Interviewer: A methionine on one of the target's helices meets several binder side chains at once. The target is a SnoaL-like domain-containing protein from Gammaproteobacteria: MMRLAIILLFSLLTPGVASADYDDSLSADIQAFLDIYAEAYNRQDYDTLLSMWDQDYPHPIYMAEEIDPPMHGWQRIRAYFNPKPGFTVLDGIRNEYSEVRANYLTDDLAIATYRLRFDIKVKRQKALSSWDRVMAVFRRENGQWKLMAYTEAPMSPLTMVRKMLQEQVPDDFSDYIKVQKEAATPK

The starting minibinder is: DIIDFFKKVLTDKGLSSEEKIAALRAYSAEQSRRLAKSKDPEEGRFLAHLLSRLFGGSVEYLREQDQ

Here is the predicted structure of the unmutated complex.
Amino acid sequence: MMRLAIILLFSLLTPGVASADYDDSLSADIQAFLDIYAEAYNRQDYDTLLSMWDQDYPHPIYMAEEIDPPMHGWQRIRAYFNPKPGFTVLDGIRNEYSEVRANYLTDDLAIATYRLRFDIKVKRQKALSSWDRVMAVFRRENGQWKLMAYTEAPMSPLTMVRKMLQEQVPDDFSDYIKVQKEAATPK
Amino acid sequence: DIIDFFKKVLTDKGLSSEEKIAALRAYSAEQSRRLAKSKDPEEGRFLAHLLSRLFGGSVEYLREQDQ
């Protein structure tokens, strides 16, 4: 009796994570999509990355935190992911997605929020790490989820400065960049 | 390096908040002029975004420390 009550009470301590506000199964499916998407992004494999967007949808949206106005349409979004000839490739990028909370809008449309954590290395600057809150829309085509719209909501400038003074880039990021560059170099 | 300069100024115990803001403003203005001449427009856009957020956040941070 006492042990059953403790187990039930522990289960009640996590009701907000379980199912009241979002779909656990859908959230796991979107997380799996984002893991593959992150790996493509982190290799700078833009062909794979763009193939994970819904190419049959004519009005994609990408709201990156540093871009004003928001990017509408395939021409703008392809240029963002596949830079012009002569554009310098980032020294390294590592995106990680977590805390996916998704719901169906229809049987084949999903909306989700999640956290993007990223490390980046731009020329002549120290590497930096930061976070965005994301809201994104997905459509399922032939049993596969595809991106339709993506929005980054950065942390406040005050929060960013506090983290800059406290956080360091993870010490494995330099080695991560080296491994990624070696894997990308043909022999 | 932008981040190193902001960290150095914000942690300098020898500067008042007003002196820190003046130093960060002057640095941000100089870096913005250099970035406007950048050969890599995407890098320039990203670094200008970073400068803007770091300066605004630094002013708020210093005001908070003064309370």

Designer: That is the target's M164, which lies against binder helices 1 and 3. All structures and outcomes here are computed, not measured.

Interviewer: If we introduce F46I and L50I in binder helix 3, should we expect improvement?

Designer: No, expect no meaningful change. F46 rests against target I120 and V122, whereas the smaller isoleucine only grazes that area. I50 gains firmer contact with target L128, perhaps compensating. The starting design remains the incumbent.

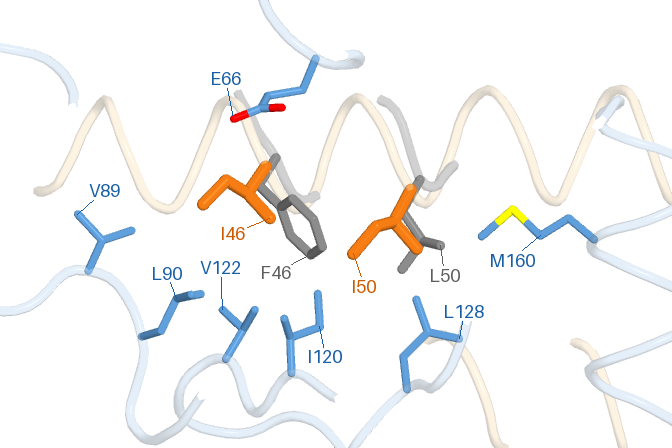
F46I and L50I near target I120, V122 and L128, with old side chains gray, new ones orange and target residues blue. Here and below, any dashes link polar atoms that lie close in one sampled model; some don't hold up in repeat predictions, and the text doesn't count them.

Interviewer: Categorise T11R, K13P and H49Y: affinity-enhancing, reducing or neutral?

Designer: Predicted affinity-enhancing, and all three carry forward. In helix 1, T11 hardly reaches target L165, but arginine lies against it, hydrogen-bonds to its backbone and pairs with target E167. In helix 3, Y49 keeps histidine's contacts with target E65 and E66, adding a bond to E65's backbone. Loop residue 13 makes no steady contact either way. Individual credit is unresolved.

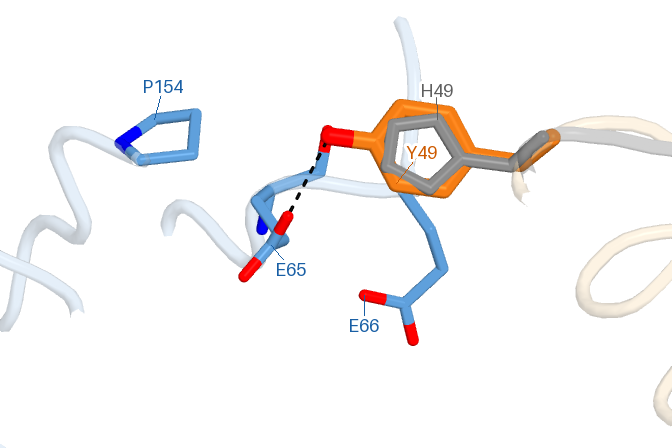
H49Y beside target E65 and E66.

Interviewer: Is binding better after I3Y, R11L, E43V and Y61Q?

Designer: It's predicted to be far worse, with no reliable placement. R11 and E43 lose the charges that pair with target E167 and R124. Y61 loses the ring covering target L158, V161 and L165, and tyrosine may crowd I3's place against target K126 and M164.

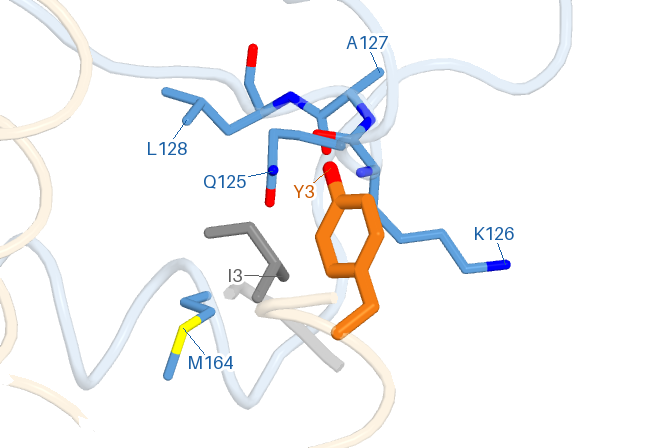
I3Y laid onto the incumbent's pose, near target K126 and M164.

Interviewer: Should we expect improvement from D1K and I2A, at the binder's N-terminus?

Designer: No, expect a large decline. D1 hydrogen-bonds to target K126's backbone, and I2's backbone bonds to target Q125. Both bonds vanish: K1 merely rests against K126, and A2 loses steady contact. E43's salt bridge also goes, suggesting that this end steadies the wider interface.

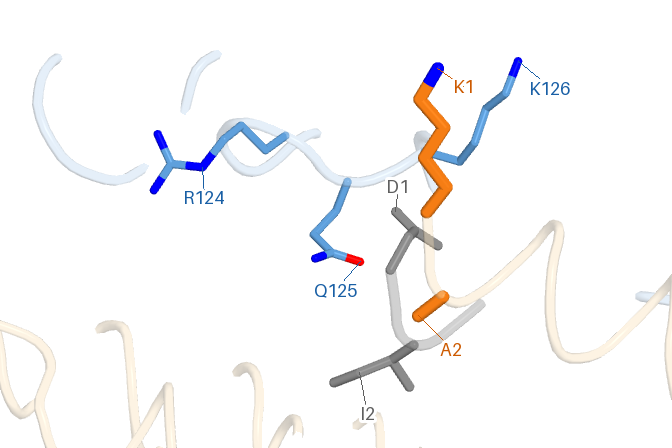
D1K and I2A beside target Q125 and K126.

Interviewer: How would you categorise G57F with Y61H?

Designer: Strongly affinity-reducing in the prediction, with no trustworthy pose. G57 in helix 3 sits close to target P157, L158 and V161, probably leaving little room for a ring. Histidine also offers less hydrophobic surface than Y61.

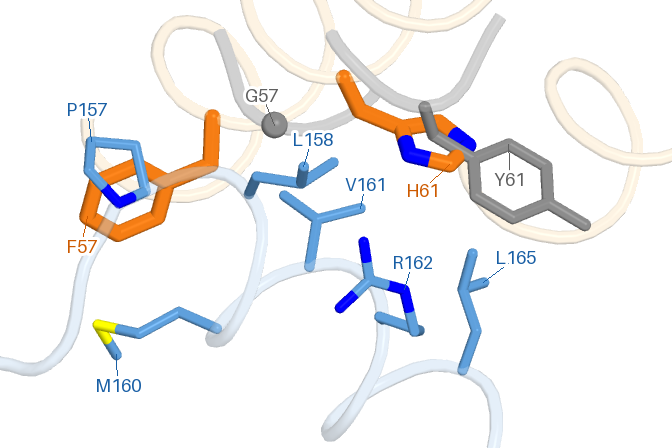
G57F and Y61H near target P157, L158 and V161.

Interviewer: Is binding better after L54I and S58A in helix 3?

Designer: No, it's modelled as worse. Position 54 still meets target M160 and M164, and 58 still skims target V161. However, binder F6 and L50 lose hydrophobic contacts, so isoleucine's earlier branching may disturb the neighbouring fit.

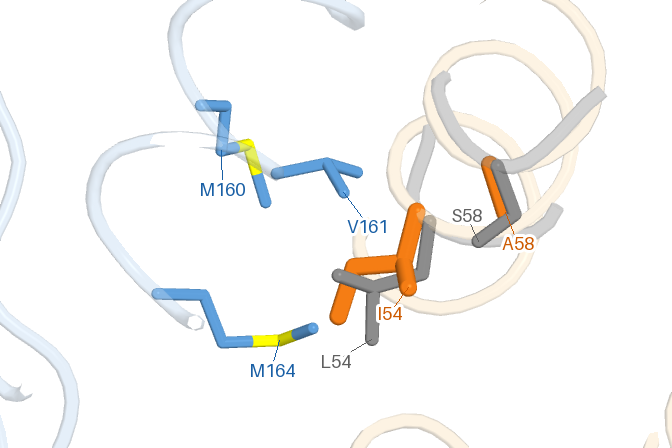
L54I and S58A near target M160, V161 and M164.

Interviewer: With K7R, Y49Q, S52A and E64Q, should we expect improvement?

Designer: No, expect a steep decline. R7 keeps lysine's contacts and adds a bond to target M164's backbone. But Q49 trades tyrosine's bonds to target E65 for one to E66's backbone, and Q64 reduces a salt bridge with target R162 to a hydrogen bond. Those losses may outweigh the gain. Position 52 stays out of contact.

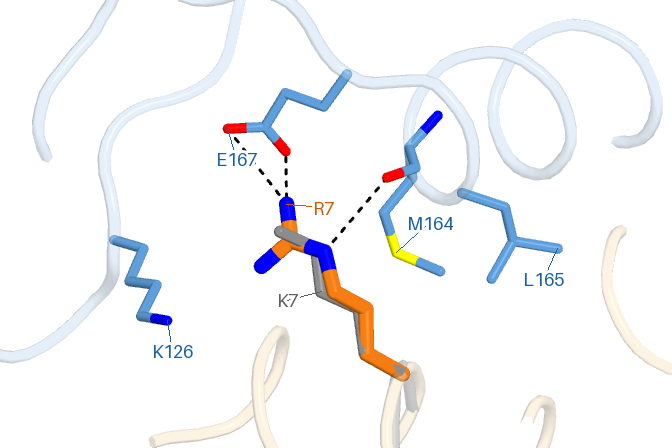
K7R beside target M164 and E167.

Interviewer: Categorise R11T, Y49R, S52P and R53E.

Designer: Predicted strongly affinity-reducing, and the binder's position becomes uncertain. R53 normally lies along target P154, P157 and M160 and bonds to M155's backbone; glutamate is shorter and cannot donate that bond. R11's reach and Y49's ring go too, and proline may kink helix 3.

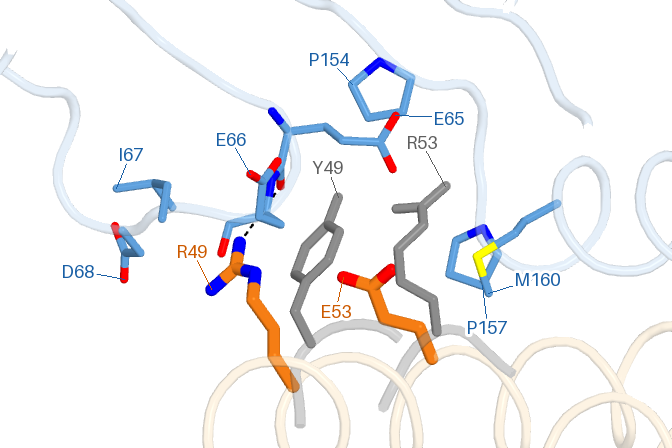
Y49R and R53E near target E65, E66, P154 and P157.

Interviewer: Is binding better after L10K, E43D and Y49Q?

Designer: Far worse by prediction, without a dependable pose. Lysine puts a charge where L10 in helix 1 meets target L165. Aspartate shortens the reach toward target R124, and glutamine removes the ring beside target E65.

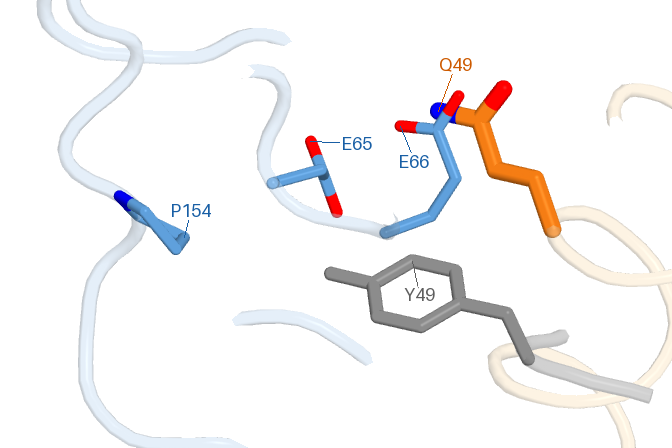
Y49Q near target E65 and E66.

Interviewer: If we introduce K7E, E43R, R45S and F46E, should the binder improve?

Designer: No, expect a large decline and a shifted pose. Charge reversals at 7 and 43 break the salt bridges to target E167 and R124. E46 leaves phenylalanine's hydrophobic patch for target V89, and the N-terminal hydrogen bonds disappear. S45 removes a positive charge near target R76, but any relief appears insufficient.

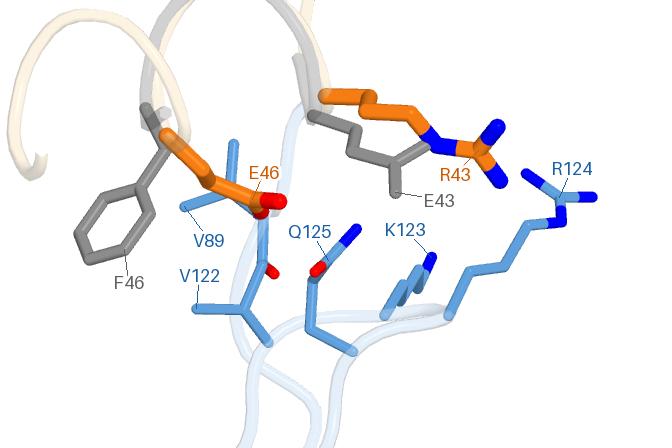
F46E and E43R near target V89, V122 and R124, with the old binder laid onto the new pose.

Interviewer: What category fits R11V with E43D?

Designer: Affinity-reducing, as computed. V11 only brushes target L165, losing arginine's backbone bond and salt bridge. D43 stays negative but no longer pairs with target R124, so length seems to matter alongside charge. Binder D4 regains a salt bridge to target K126 without rescuing the design.

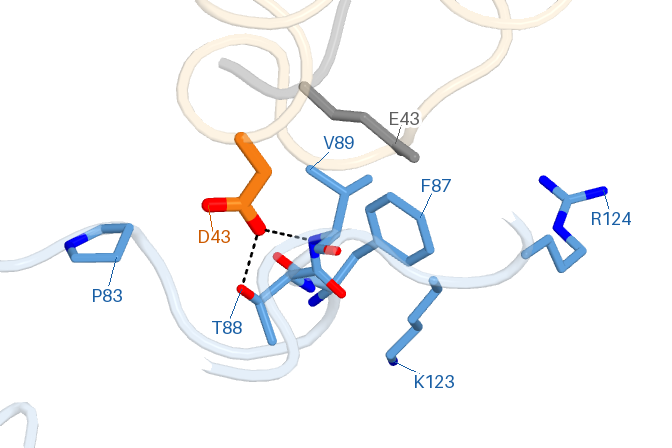
E43D near target F87, V89 and R124.

Interviewer: Is binding better after R11Y and R53N?

Designer: No, the prediction is much worse and the placement unreliable. Both arginines supply a long stem for packing and a tip for bonding to target backbone. Tyrosine cannot form the salt bridge to target E167, and asparagine is probably too short for target M155.

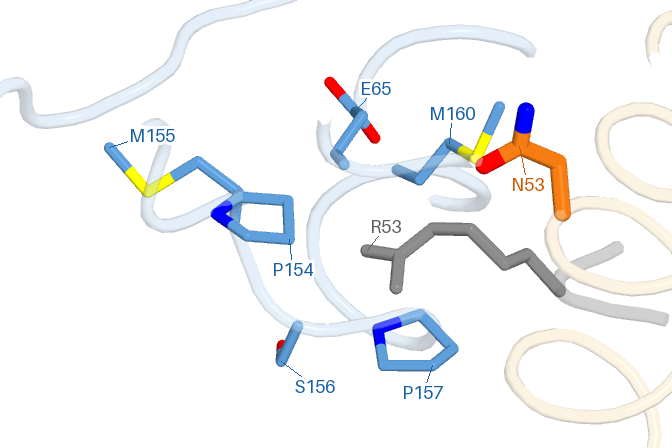
R53N laid onto the incumbent's pose, near target P154, M155 and P157.

Interviewer: Should we expect improvement from R11E, Y49E and E64K?

Designer: No, expect a sharp decline, with no convincing complex. In the incumbent's pose, each would face a like charge on the target: E11 at E167, E49 at E65 and E66, and K64 at R162. Repulsion is a plausible cause.

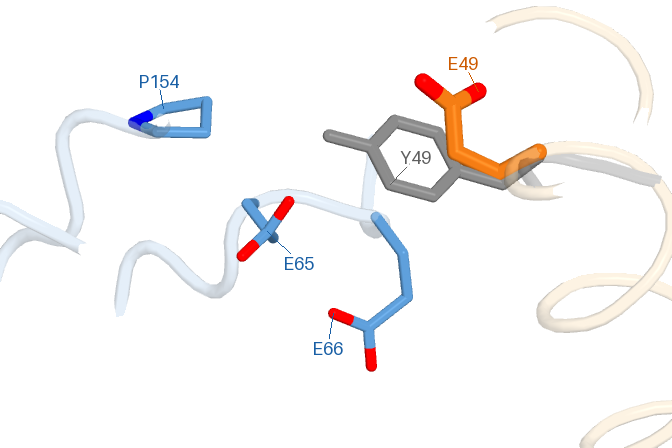
Y49E laid onto the incumbent's pose, beside target E65 and E66.

Interviewer: Categorise L10Q, F46M, G57A and E64I.

Designer: Predicted strongly affinity-reducing, with no settled arrangement. Q10 brings polarity to target L165, M46 gives up the ring against target I120 and V122, and I64 cannot pair with target R162. Even alanine might crowd position 57, though this design cannot isolate that.

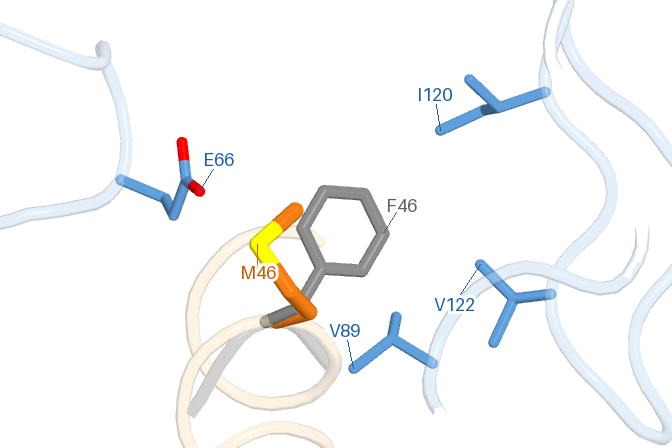
F46M laid onto the incumbent's pose, near target I120 and V122.

Interviewer: Is binding better after E42D, E43W, G57I and E64I, all in helix 3?

Designer: It's modelled as far worse, and the pose is doubtful. The charges facing target R124 and R162 are gone, and isoleucine adds bulk near target P157. E42 only grazes target V89, so shortening it may matter less.

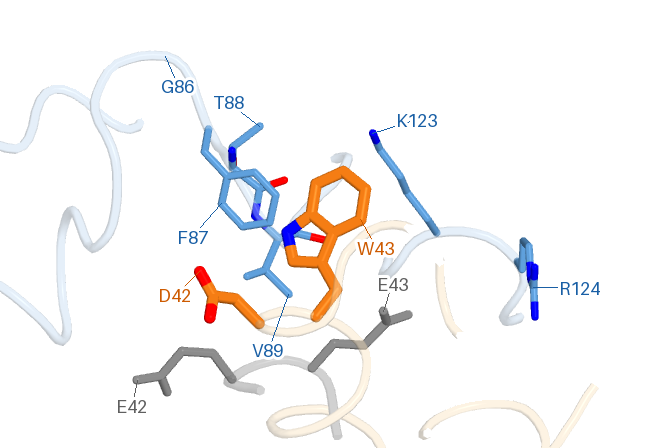
E43W and E42D near target F87, V89 and R124.

Interviewer: If we introduce D4Y and L47V, should we expect improvement?

Designer: No, expect a decline. Y4 in helix 1 touches target K126, as aspartate does. In helix 3, the shorter V47 keeps target Q125 but loses V122, and binder L50 parts from target M160. Looser packing may be responsible.

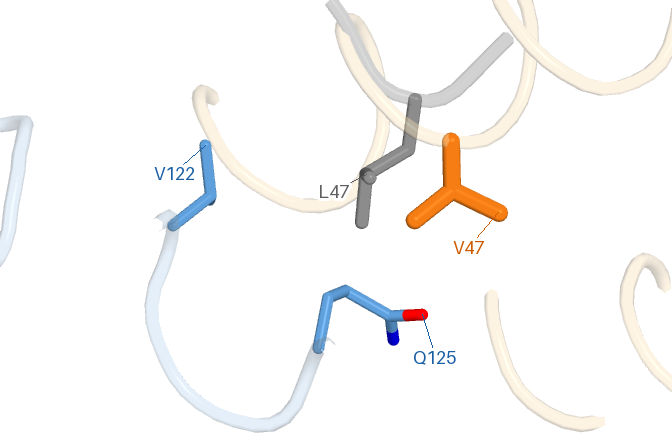
L47V beside target V122 and Q125.

Interviewer: How would you categorise K7Q with K39P?

Designer: Predicted affinity-enhancing, so both join the incumbent. Q7 gives up lysine's salt bridge to target E167, but stays against M164 and hydrogen-bonds to its backbone and to target K126. Binder D4 pairs with K126 again, perhaps helped by the loss of a nearby positive charge. Position 39 makes no steady contact, though proline could stiffen its loop.

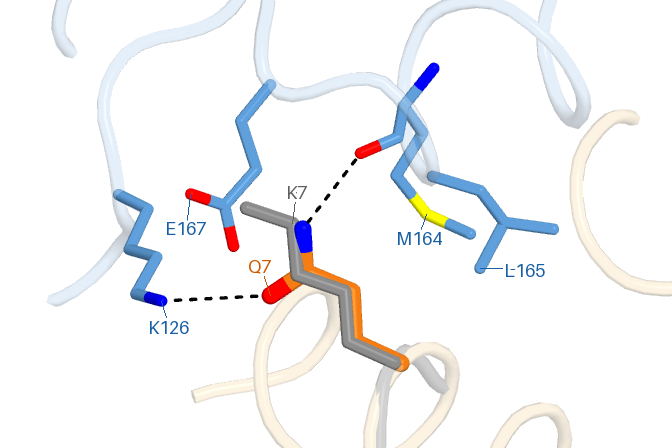
K7Q near target K126, M164 and E167.

Interviewer: Is binding better after V9T, E19Q, D40N and G56T?

Designer: Better, yes, by prediction, and all four are kept. Loop residue D40 already touches target F87 and bonds to T88's backbone. Asparagine, which can both donate and accept hydrogen bonds, engages both backbones. In helix 3, T56 rests against target P157, which glycine scarcely reaches, and F46 gains target V89. Positions 9 and 19, in helices 1 and 2, make no steady target contact. The benefit cannot be assigned to one replacement.

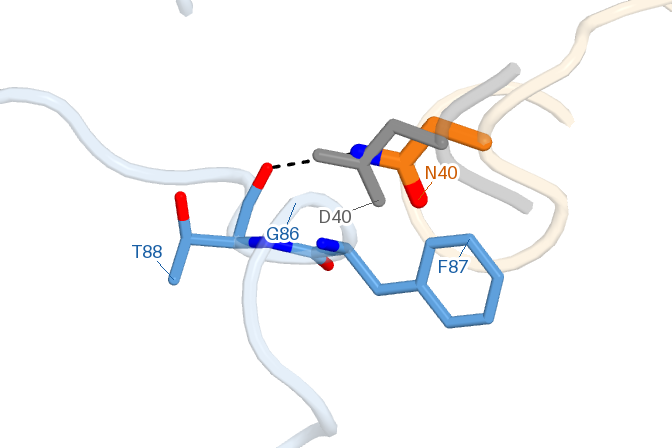
D40N beside target F87 and T88.

Interviewer: Which design comes out best overall?

Designer: That last one, predicted to be far better than the start, with a confidently modelled interface. It carries K7Q, V9T, T11R, K13P, E19Q, K39P, D40N, H49Y and G56T: DIIDFFQKTLRDPGLSSEQKIAALRAYSAEQSRRLAKSPNPEEGRFLAYLLSRLFTGSVEYLREQDQ

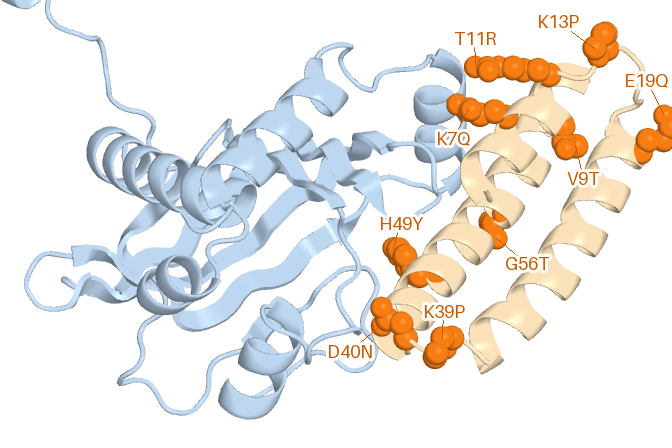
The final complex, with the target pale blue, the binder pale orange and side chains that differ from the start as orange spheres.

Interviewer: What does this target want from a binder?

Designer: The predictions favor hydrophobic cover for the target helix spanning P157 to L165, supplied by binder I3, F6, L10, L50, L54 and Y61. Binder F46 and L47 cover the area around target V122 and Q125, although isoleucines at 46 and 50 together are tolerated.

Around that core, they favor long, complementary charges: binder R11 for target E167, E43 for R124 and E64 for R162. Hydrogen bonds come from binder D1, I2's backbone, Q7, N40, Y49 and R53, many reaching the target's backbone.

They disfavor like charges face to face, shortened salt-bridge partners, polar replacements in the hydrophobic patches, loss of the N-terminal contacts and anything larger than glycine at 57. Since replacements always come in groups here, each single-position preference remains an inference.